# Nanobody interface with enhancer of rudimentary homolog

The target was enhancer of rudimentary homolog from *Tieghemiomyces parasiticus*, or possibly one domain of it. The nanobody's site spanned helical surfaces, a loop and the C-terminal end of the chain. All structures and binding effects described here were computed, not measured.

Target sequence: MGNHTILLVQPKDSSTRTYYDFANVSLMCEAITAMYERRLKKLNPRSEHINYHIDDLRKFIDNFSDISALVFNAQTVSYLPHDREWIKNSIYNHLKRLAQK

Starting nanobody (VHH): QVQLQESGGGLVQPGGSLRLSCAASGFTLGNRFMRWYRQAPGEEREFVAFINSIIGEINYADSVKGRFTISRDNGKNTLYLQMNSLKPEDTAVYFCVARGVTGPPSWGQGTQVTVSS

The two are predicted to dock like this:
């Protein structure tokens, strides 16, 4: 069982505002990381392998004009807001857990 | 898709050394999480070592710490396992495993390591 998660993003100006929802935080982390990796592939279409460090991904997140998450909390029956730094930490922990599987 | 090919296995006497290689090829968004597993006849697959290139983390199973060293050449996209002070209990088929951030892991076909006098 996971906590429903809403990702609120504005990559650039206000016309780029959008949201995505996920069954849990891990799926949100996967989606953000996939966004970054697709961007790297687009920038380097001939590269067979793309490597990056977590700091590069953090910079990608920092380039969003606005980014935040709302995560459902069953105890309070409400969505708790989380900022960009929380999202970065969540992605780090997600990537660390993936390495262990 | 990622294609993995192990090499470097063989027969070696106790106390000897081998260096396993795993060449990764094919298009993916990269091989970020790579590890070695091994499987002896009649046993389940056993974790040996992993490297997480995104965060720079390396870990080993207790049974191989101090004897085995995992490393990776990102330029050649090749994973290595240096195996020193080999023991009969290290006898197994060794598998290279890689996964990206999304999708299932890719497994190599394995390379046989036999430690016997």
């Amino acid at each position: 069982m996971g906590n429903h998660t809403i990702l609120l993003v504005q990559p650039k100006d206000s016309s780029t505002r959008t949201y995505y929802d996920f069954a849990n935080v891990s799926l949100m982390c996967e989606a953000i990381t996939a966004m970054y990796e697709r961007r790297l592939k687009k920038l380097n279409p001939r590269s067979e392998h793309i490597n990056y460090h977590i700091d590069d991904l953090r910079k990608f997140i920092d380039n969003f004009s606005d980014i935040s998450a709302l995560v459902f909390n069953a105890q309070t029956v409400s969505y708790l807001p989380h900022d960009r730094e929380w999202i970065k930490n969540s992605i780090y922990n997600h990537l660390k857990r993936l390495a262990q599987k | 898709q990622v294609q993995l090919q192990e090499s470097g296995g063989g027969l070696v006497q106790p106390g000897g050394s081998l260096r396993l290689s795993c060449a990764a090829s094919g298009f993916t968004l990269g091989n970020r999480f790579m590890r070695w597993y091994r499987q002896a006849p009649g046993e389940e697959r056993e974790f040996v070592a992993f490297i997480n290139s995104i965060i720079g983390e390396i870990n080993y199973a207790d049974s191989v710490k101090g004897r085995f060293t995992i490393s990776r050449d990102n330029g050649k996209n090749t994973l290595y396992l240096q195996m020193n002070s080999l023991k009969p209990e290290d006898t197994a088929v060794y598998f290279c495993v890689a996964r990206g951030v999304t999708g299932p892991p890719s497994w190599g076909q394995g390379t046989q390591v036999t430690v016997s006098s």

Numbering is sequential along each chain rather than by an antibody scheme, and every mutation was in the binder. On the target, a charged helix carried Glu30, Thr33, Glu37 and Lys41, the loop ran through Glu48 to His53 just ahead of Ile54, and the C-terminal helix presented residues from Tyr92 to Gln100, followed by Lys101.

## CDR1 and the charged helix

The first mutant, F27Y/L29D/R32Q, was favored by the calculation over the starting design. Binder Leu29 had rested against target Glu37 and Lys41, whereas Asp29 formed a salt bridge with that lysine. Binder Gln32 exchanged the arginine's salt bridge to target Glu37 for a hydrogen bond to the target's Ile50 backbone, and Tyr27 lost the phenylalanine's contact with target Lys41. An acid plausibly suited the lysine, though the mutations were not tested separately. All three were carried forward in the current lead.

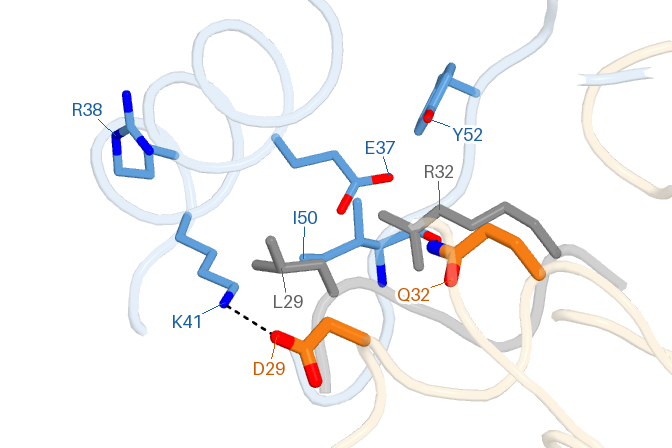
L29D and R32Q near target Glu37, Lys41 and Ile50, with old side chains in gray, new ones in orange and target residues in blue. These views use one predicted model apiece and draw its polar contacts as dashes; the text counts only contacts that most of the models share.

## CDR2 and its neighbors

I55M/E57Q/T102I was expected to be a weaker binder than the current lead. Binder Met55 still lay against target Tyr92, Leu95 and Lys96, but lacked the backbone hydrogen bond to target His53. Neutral Gln57 gave up the salt bridge to target Lys96, and binder Gln32 lost its bond to the loop. These polar losses may have outweighed the added contact between binder Ile102 and target Ala34.

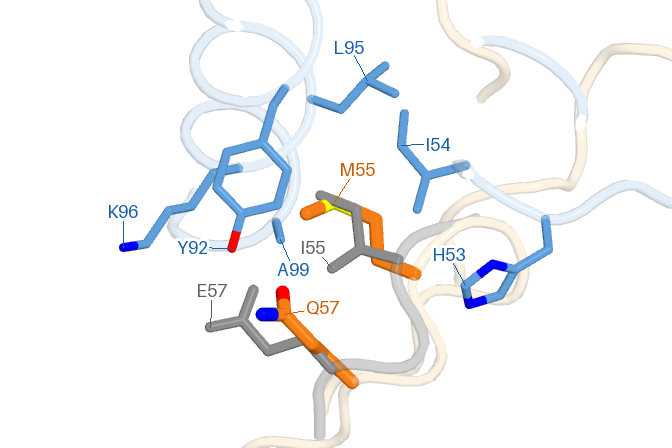
I55M and E57Q beside target His53, Tyr92, Leu95 and Lys96.

The calculation strongly disfavored I54T. Binder Ile54 had nestled against target Tyr52, Ile54 and Leu95, pairing its backbone with that of target Ile54. The mutant could not be placed reliably. Threonine is also branched but is smaller and polar, which probably suited this hydrophobic patch poorly.

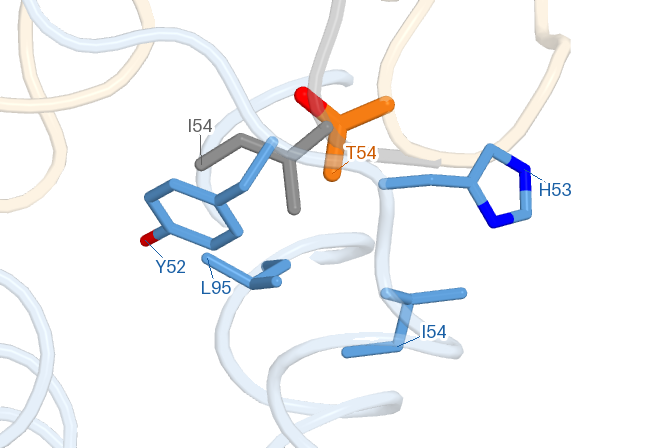
I54T among target Tyr52, His53, Ile54 and Leu95.

Together, S53D, I54A and R99K were expected to reduce affinity. The nanobody adopted a different pose, in which its Ala54 met target Pro81, its Lys99 formed a salt bridge with target Asp66, and its Asp53 had no lasting partner. Trimming the isoleucine may have removed an anchor, but the other mutations could also have contributed.

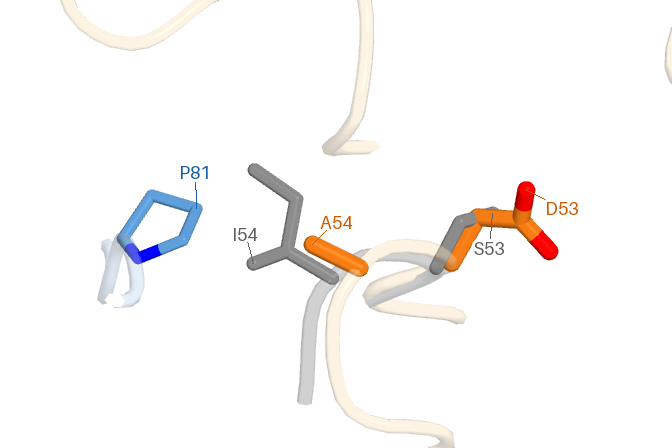
I54A and S53D with target Pro81, the old binder superimposed on the new pose.

Q32A/I55M/R99H was expected to be a much weaker binder. In the current lead, Gln32 bonded to the target loop, Ile55 lay along the C-terminal helix, and Arg99 grazed target Leu98 and Lys101. No dependable pose emerged with all three replaced, so the loss could not be assigned to any one of them.

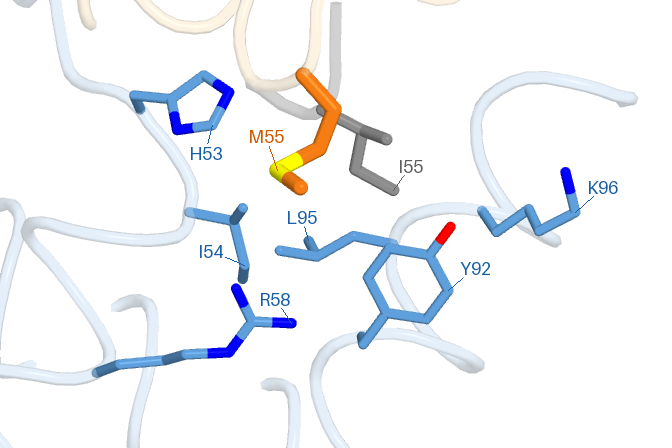
I55M near target His53, Tyr92, Leu95 and Lys96, with the mutant overlaid on the earlier pose.

F50L was expected to enhance affinity. Binder Phe50 had pressed against target Ala99 and Gln100, which the leucine only brushed. Elsewhere, binder Arg99 settled against target Leu98 and binder Val101 against target Glu37, suggesting that less bulk here let CDR3 sit more snugly. This mutant became the current lead.

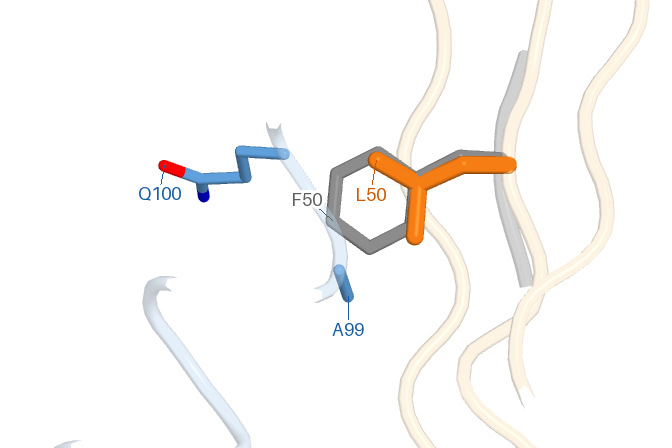
F50L next to target Ala99 and Gln100.

Against that lead, Q32Y/I54M/R99S was strongly disfavored. Binder Tyr32 lost the hydrogen bond to target Ile50, Ser99 scarcely reached target Leu98, and binder Thr28 no longer rested on target Glu48 and His49. Met54 kept the backbone pairing and touched target Tyr52 and Leu95. The lost contacts lay mostly in CDR1 and CDR3, although a cost from methionine could not be excluded.

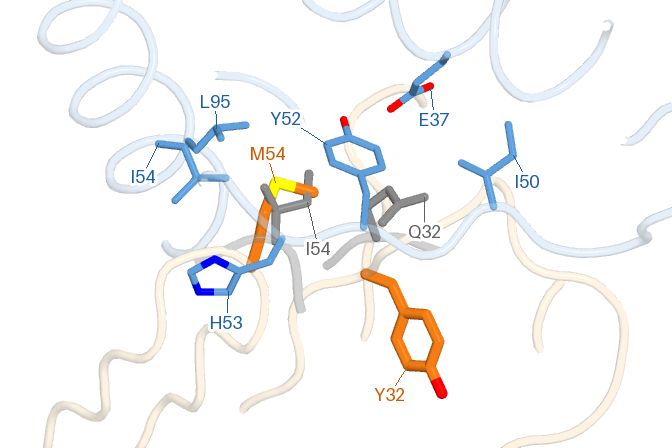
I54M and Q32Y with target Ile50, Tyr52, Ile54 and Leu95.

## The target's C-terminus, Lys41 and loop

A large drop in affinity was expected from R35L. Binder Arg35 had donated a hydrogen bond to the backbone of target Lys101, and the mutant had no well-defined placement. Leucine offers neither the reach nor the polar tip of arginine, which may explain the result.

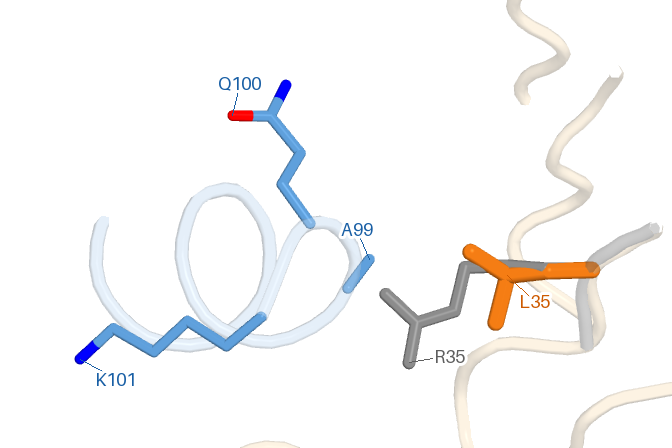
R35L near target Ala99, Gln100 and Lys101, with the mutant overlaid on the earlier pose.

D29E left predicted affinity essentially unchanged. The longer acid preserved the salt bridge with target Lys41 and also reached target Ile50, while binder Arg35 gained packing against target Lys101. Charge seemed to matter more than length here. The current lead kept Asp29.

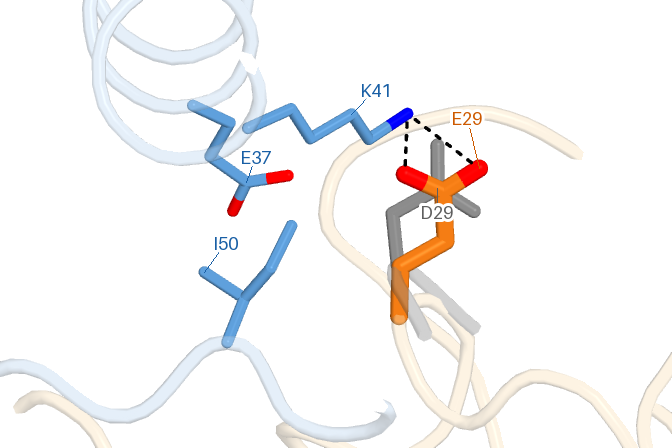
D29E beside target Glu37, Lys41 and Ile50.

The mutant D29E/N31W/F33T was heavily disfavored by the calculation. Binder Asn31 had no stable partner, but Trp31 covered target Leu95, Leu98 and Ala99, including surface previously held by binder Phe33. Thr33 reached only target Ala99, Glu29 made no salt bridge, and binder Thr28 and Gln32 lost contacts with the loop. Since D29E alone was neutral, the other mutations probably drew CDR1 out of position.

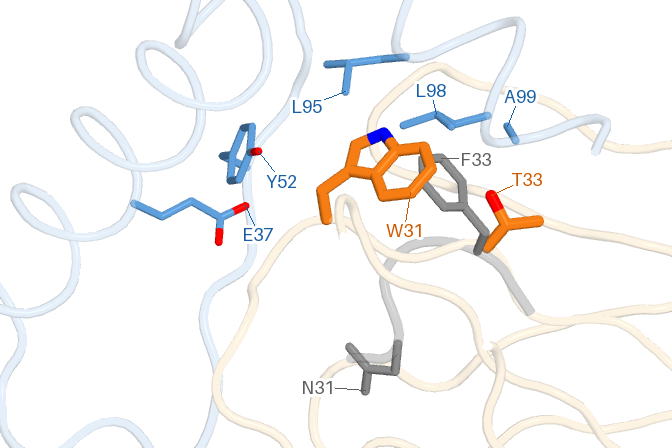
N31W and F33T with target Glu37, Leu95, Leu98 and Ala99, the old binder superimposed on the new pose.

I54T, now tested with Leu50 present, was again expected to be a much weaker binder. This time the threonine retained the backbone pairing and the contacts with target Tyr52 and Ile54. However, binder Gln32 switched from target Ile50 to Glu37 and Tyr52, and binder Asn52 lost its bond to the target's Leu95 backbone. Touching the same neighbors was apparently no substitute for isoleucine's nonpolar bulk.

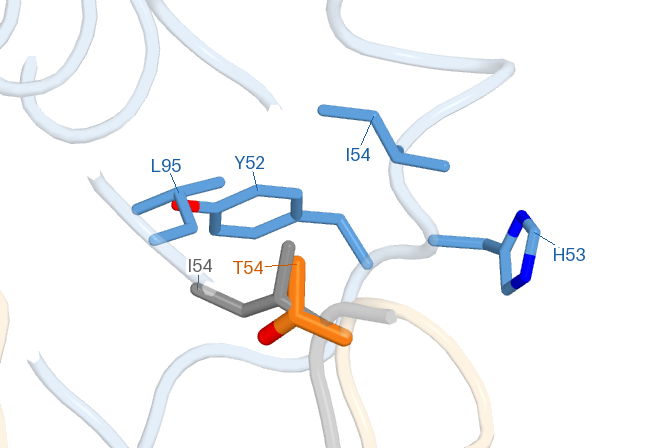
I54T with target Tyr52, His53, Ile54 and Leu95.

The calculation was indifferent to T28N, and the mutation was not kept. Binder Thr28 had formed a backbone-to-backbone hydrogen bond with target Glu48 while leaning on Glu48 and His49. Asparagine touched both and still bonded to that backbone, so either small polar residue seemed adequate.

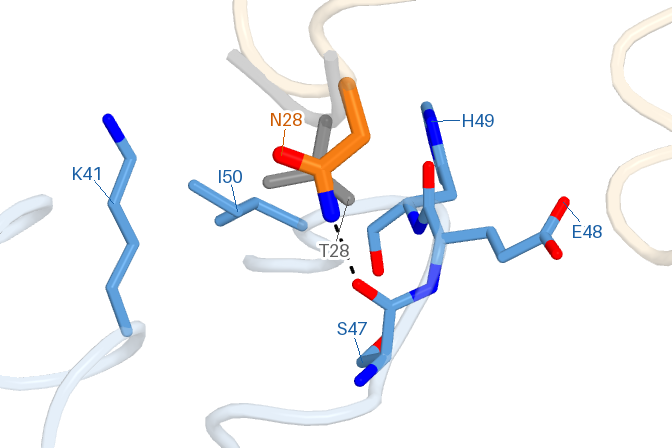
T28N alongside target Ser47, Glu48, His49 and Ile50.

R99L was expected to reduce affinity sharply. Binder Arg99 had lain against target Leu98, a contact that leucine might seem able to supply, yet the mutant yielded no trustworthy pose. That contact alone did not explain the result; arginine's length or charge may have mattered.

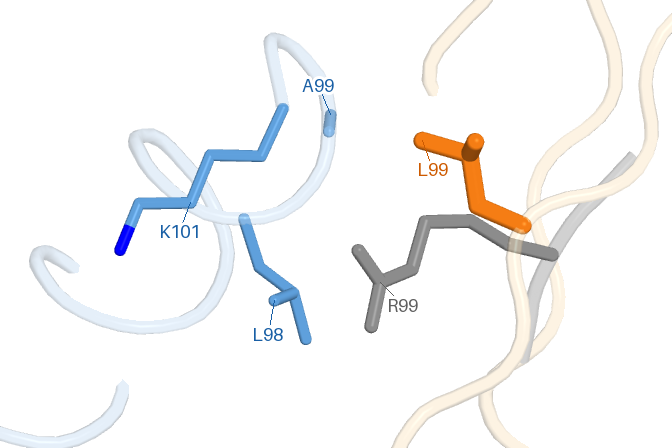
R99L near target Leu98, Ala99 and Lys101, with the mutant overlaid on the earlier pose.

With D29W, the nanobody was expected to be a far weaker binder. The salt bridge to target Lys41 disappeared, and the tryptophan merely skimmed target Asn51. The pose shifted, costing binder Thr28 its packing against target Glu48 and binder Gln32 its bond to target Ile50. A bulky neutral ring appeared unable to hold CDR1 where either acid had.

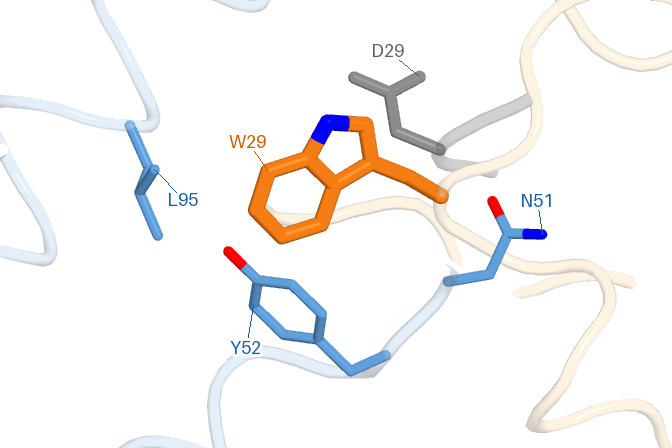
D29W with target Asn51, Tyr52 and Leu95, the old binder superimposed on the new pose.

## Around target Leu95 and Ala99

N52K/S53T/T102A was strongly disfavored by the calculation. Binder Asn52 had bonded to the backbone of target Leu95 and touched Ala99, Ser53 had made only glancing contacts, and Thr102 had rested on target Glu30. The mutant's placement was uncertain. A long, charged lysine may have fitted poorly against the helix, but its effect was not isolated.

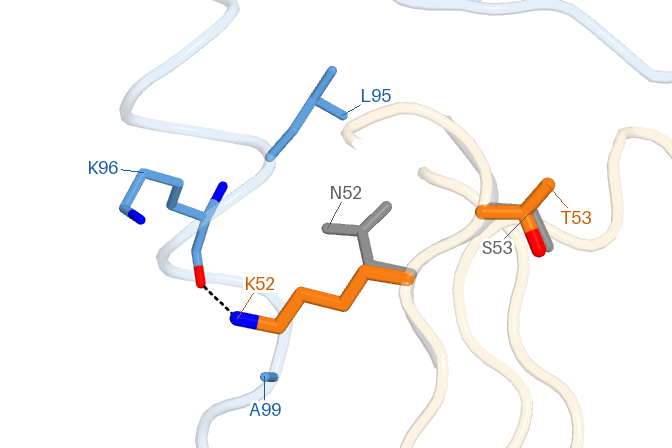
N52K and S53T near target Leu95, Lys96 and Ala99.

Much lower affinity was expected for D29L/Q32Y/L50F, which restored two starting residues. Binder Leu29 touched target Glu37 and Ile50 instead of pairing with Lys41, while Tyr32 kept a bond to the target's Ile50 backbone. With Phe50 back, binder Arg99 and Val101 lost the contacts gained with F50L. This agreed with the earlier mutants without showing each mutation's share.

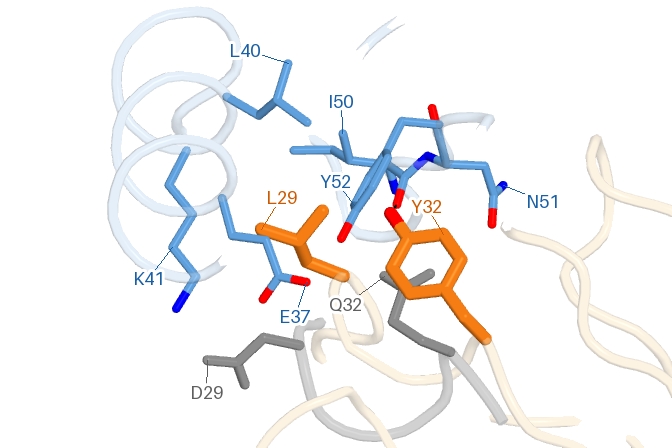
D29L and Q32Y among target Glu37, Lys41, Ile50 and Tyr52.

The calculation disfavored F33H/R35Y/S53I by a wide margin. Binder Phe33 had covered target Leu98 and Ala99, and Arg35 had reached the backbone of target Lys101. A more polar ring and the loss of arginine could both have hurt, but no reliable pose was available to check this or the role of binder Ile53.

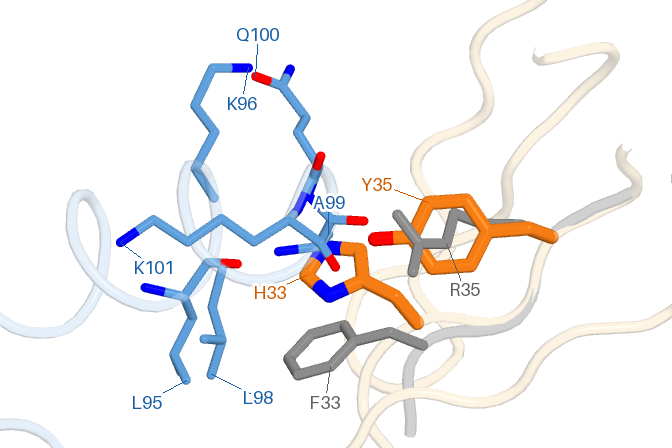
F33H and R35Y near target Leu98, Ala99 and Lys101, with the mutant overlaid on the earlier pose.

N52Y was expected to reduce affinity greatly. Tyrosine still touched target Ala99, but bonded to its backbone instead of that of target Leu95. Binder Arg99 lost its packing against target Leu98, and binder Val101 against target Glu37. As with phenylalanine at binder position 50, a large ring may have kept CDR3 from settling.

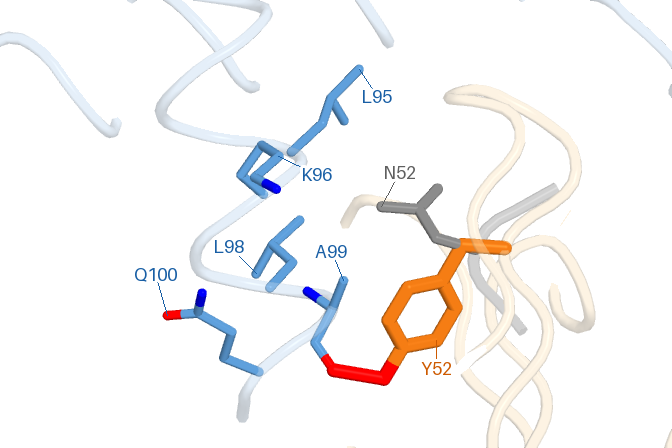
N52Y beside target Leu95, Leu98, Ala99 and Gln100.

## The whole interface

The best design carried F27Y, L29D, R32Q and F50L. It was expected to be a much stronger binder than the starting nanobody, and its interface was predicted with moderate confidence.

Final sequence: QVQLQESGGGLVQPGGSLRLSCAASGYTDGNQFMRWYRQAPGEEREFVALINSIIGEINYADSVKGRFTISRDNGKNTLYLQMNSLKPEDTAVYFCVARGVTGPPSWGQGTQVTVSS

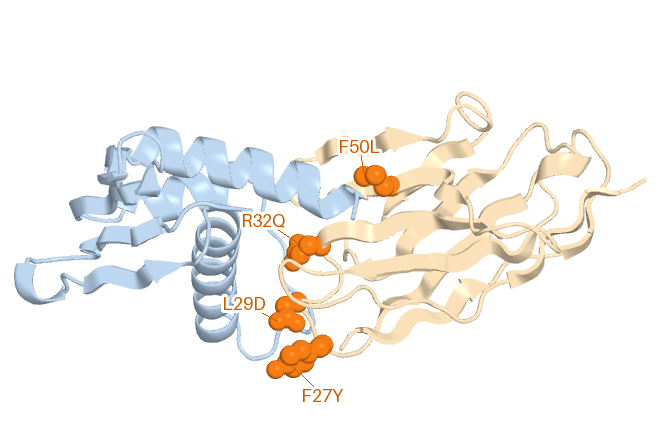
The final complex, with the target in pale blue, the binder in pale orange and side chains that differ from the start as orange spheres.

In CDR1, the predictions favored an acid at binder position 29, either Asp or Glu, opposite target Lys41. Thr or Asn at 28 and Gln at 32 supplied hydrogen bonds to the backbone of the target loop. Binder Arg35 reached the target's C-terminus, and Phe33 covered target Leu98 and Ala99.

In CDR2, they favored hydrophobic Ile54 against target Tyr52 and Ile54, compact polar Asn52 against the C-terminal helix, and Leu over Phe at 50. Binder Ile55 added nonpolar packing, and Glu57 paired with target Lys96. In CDR3, Arg99 was preferred beside target Leu98, while Val101 and Thr102 lay on the charged helix. Evidence for binder positions 32, 33, 55, 57 and 102 came only from combined mutations, and 101 was never varied.

The predictions argued against threonine at binder position 54, leucine in place of the arginines at 35 and 99, and bulky aromatic rings at 29, 50 and 52.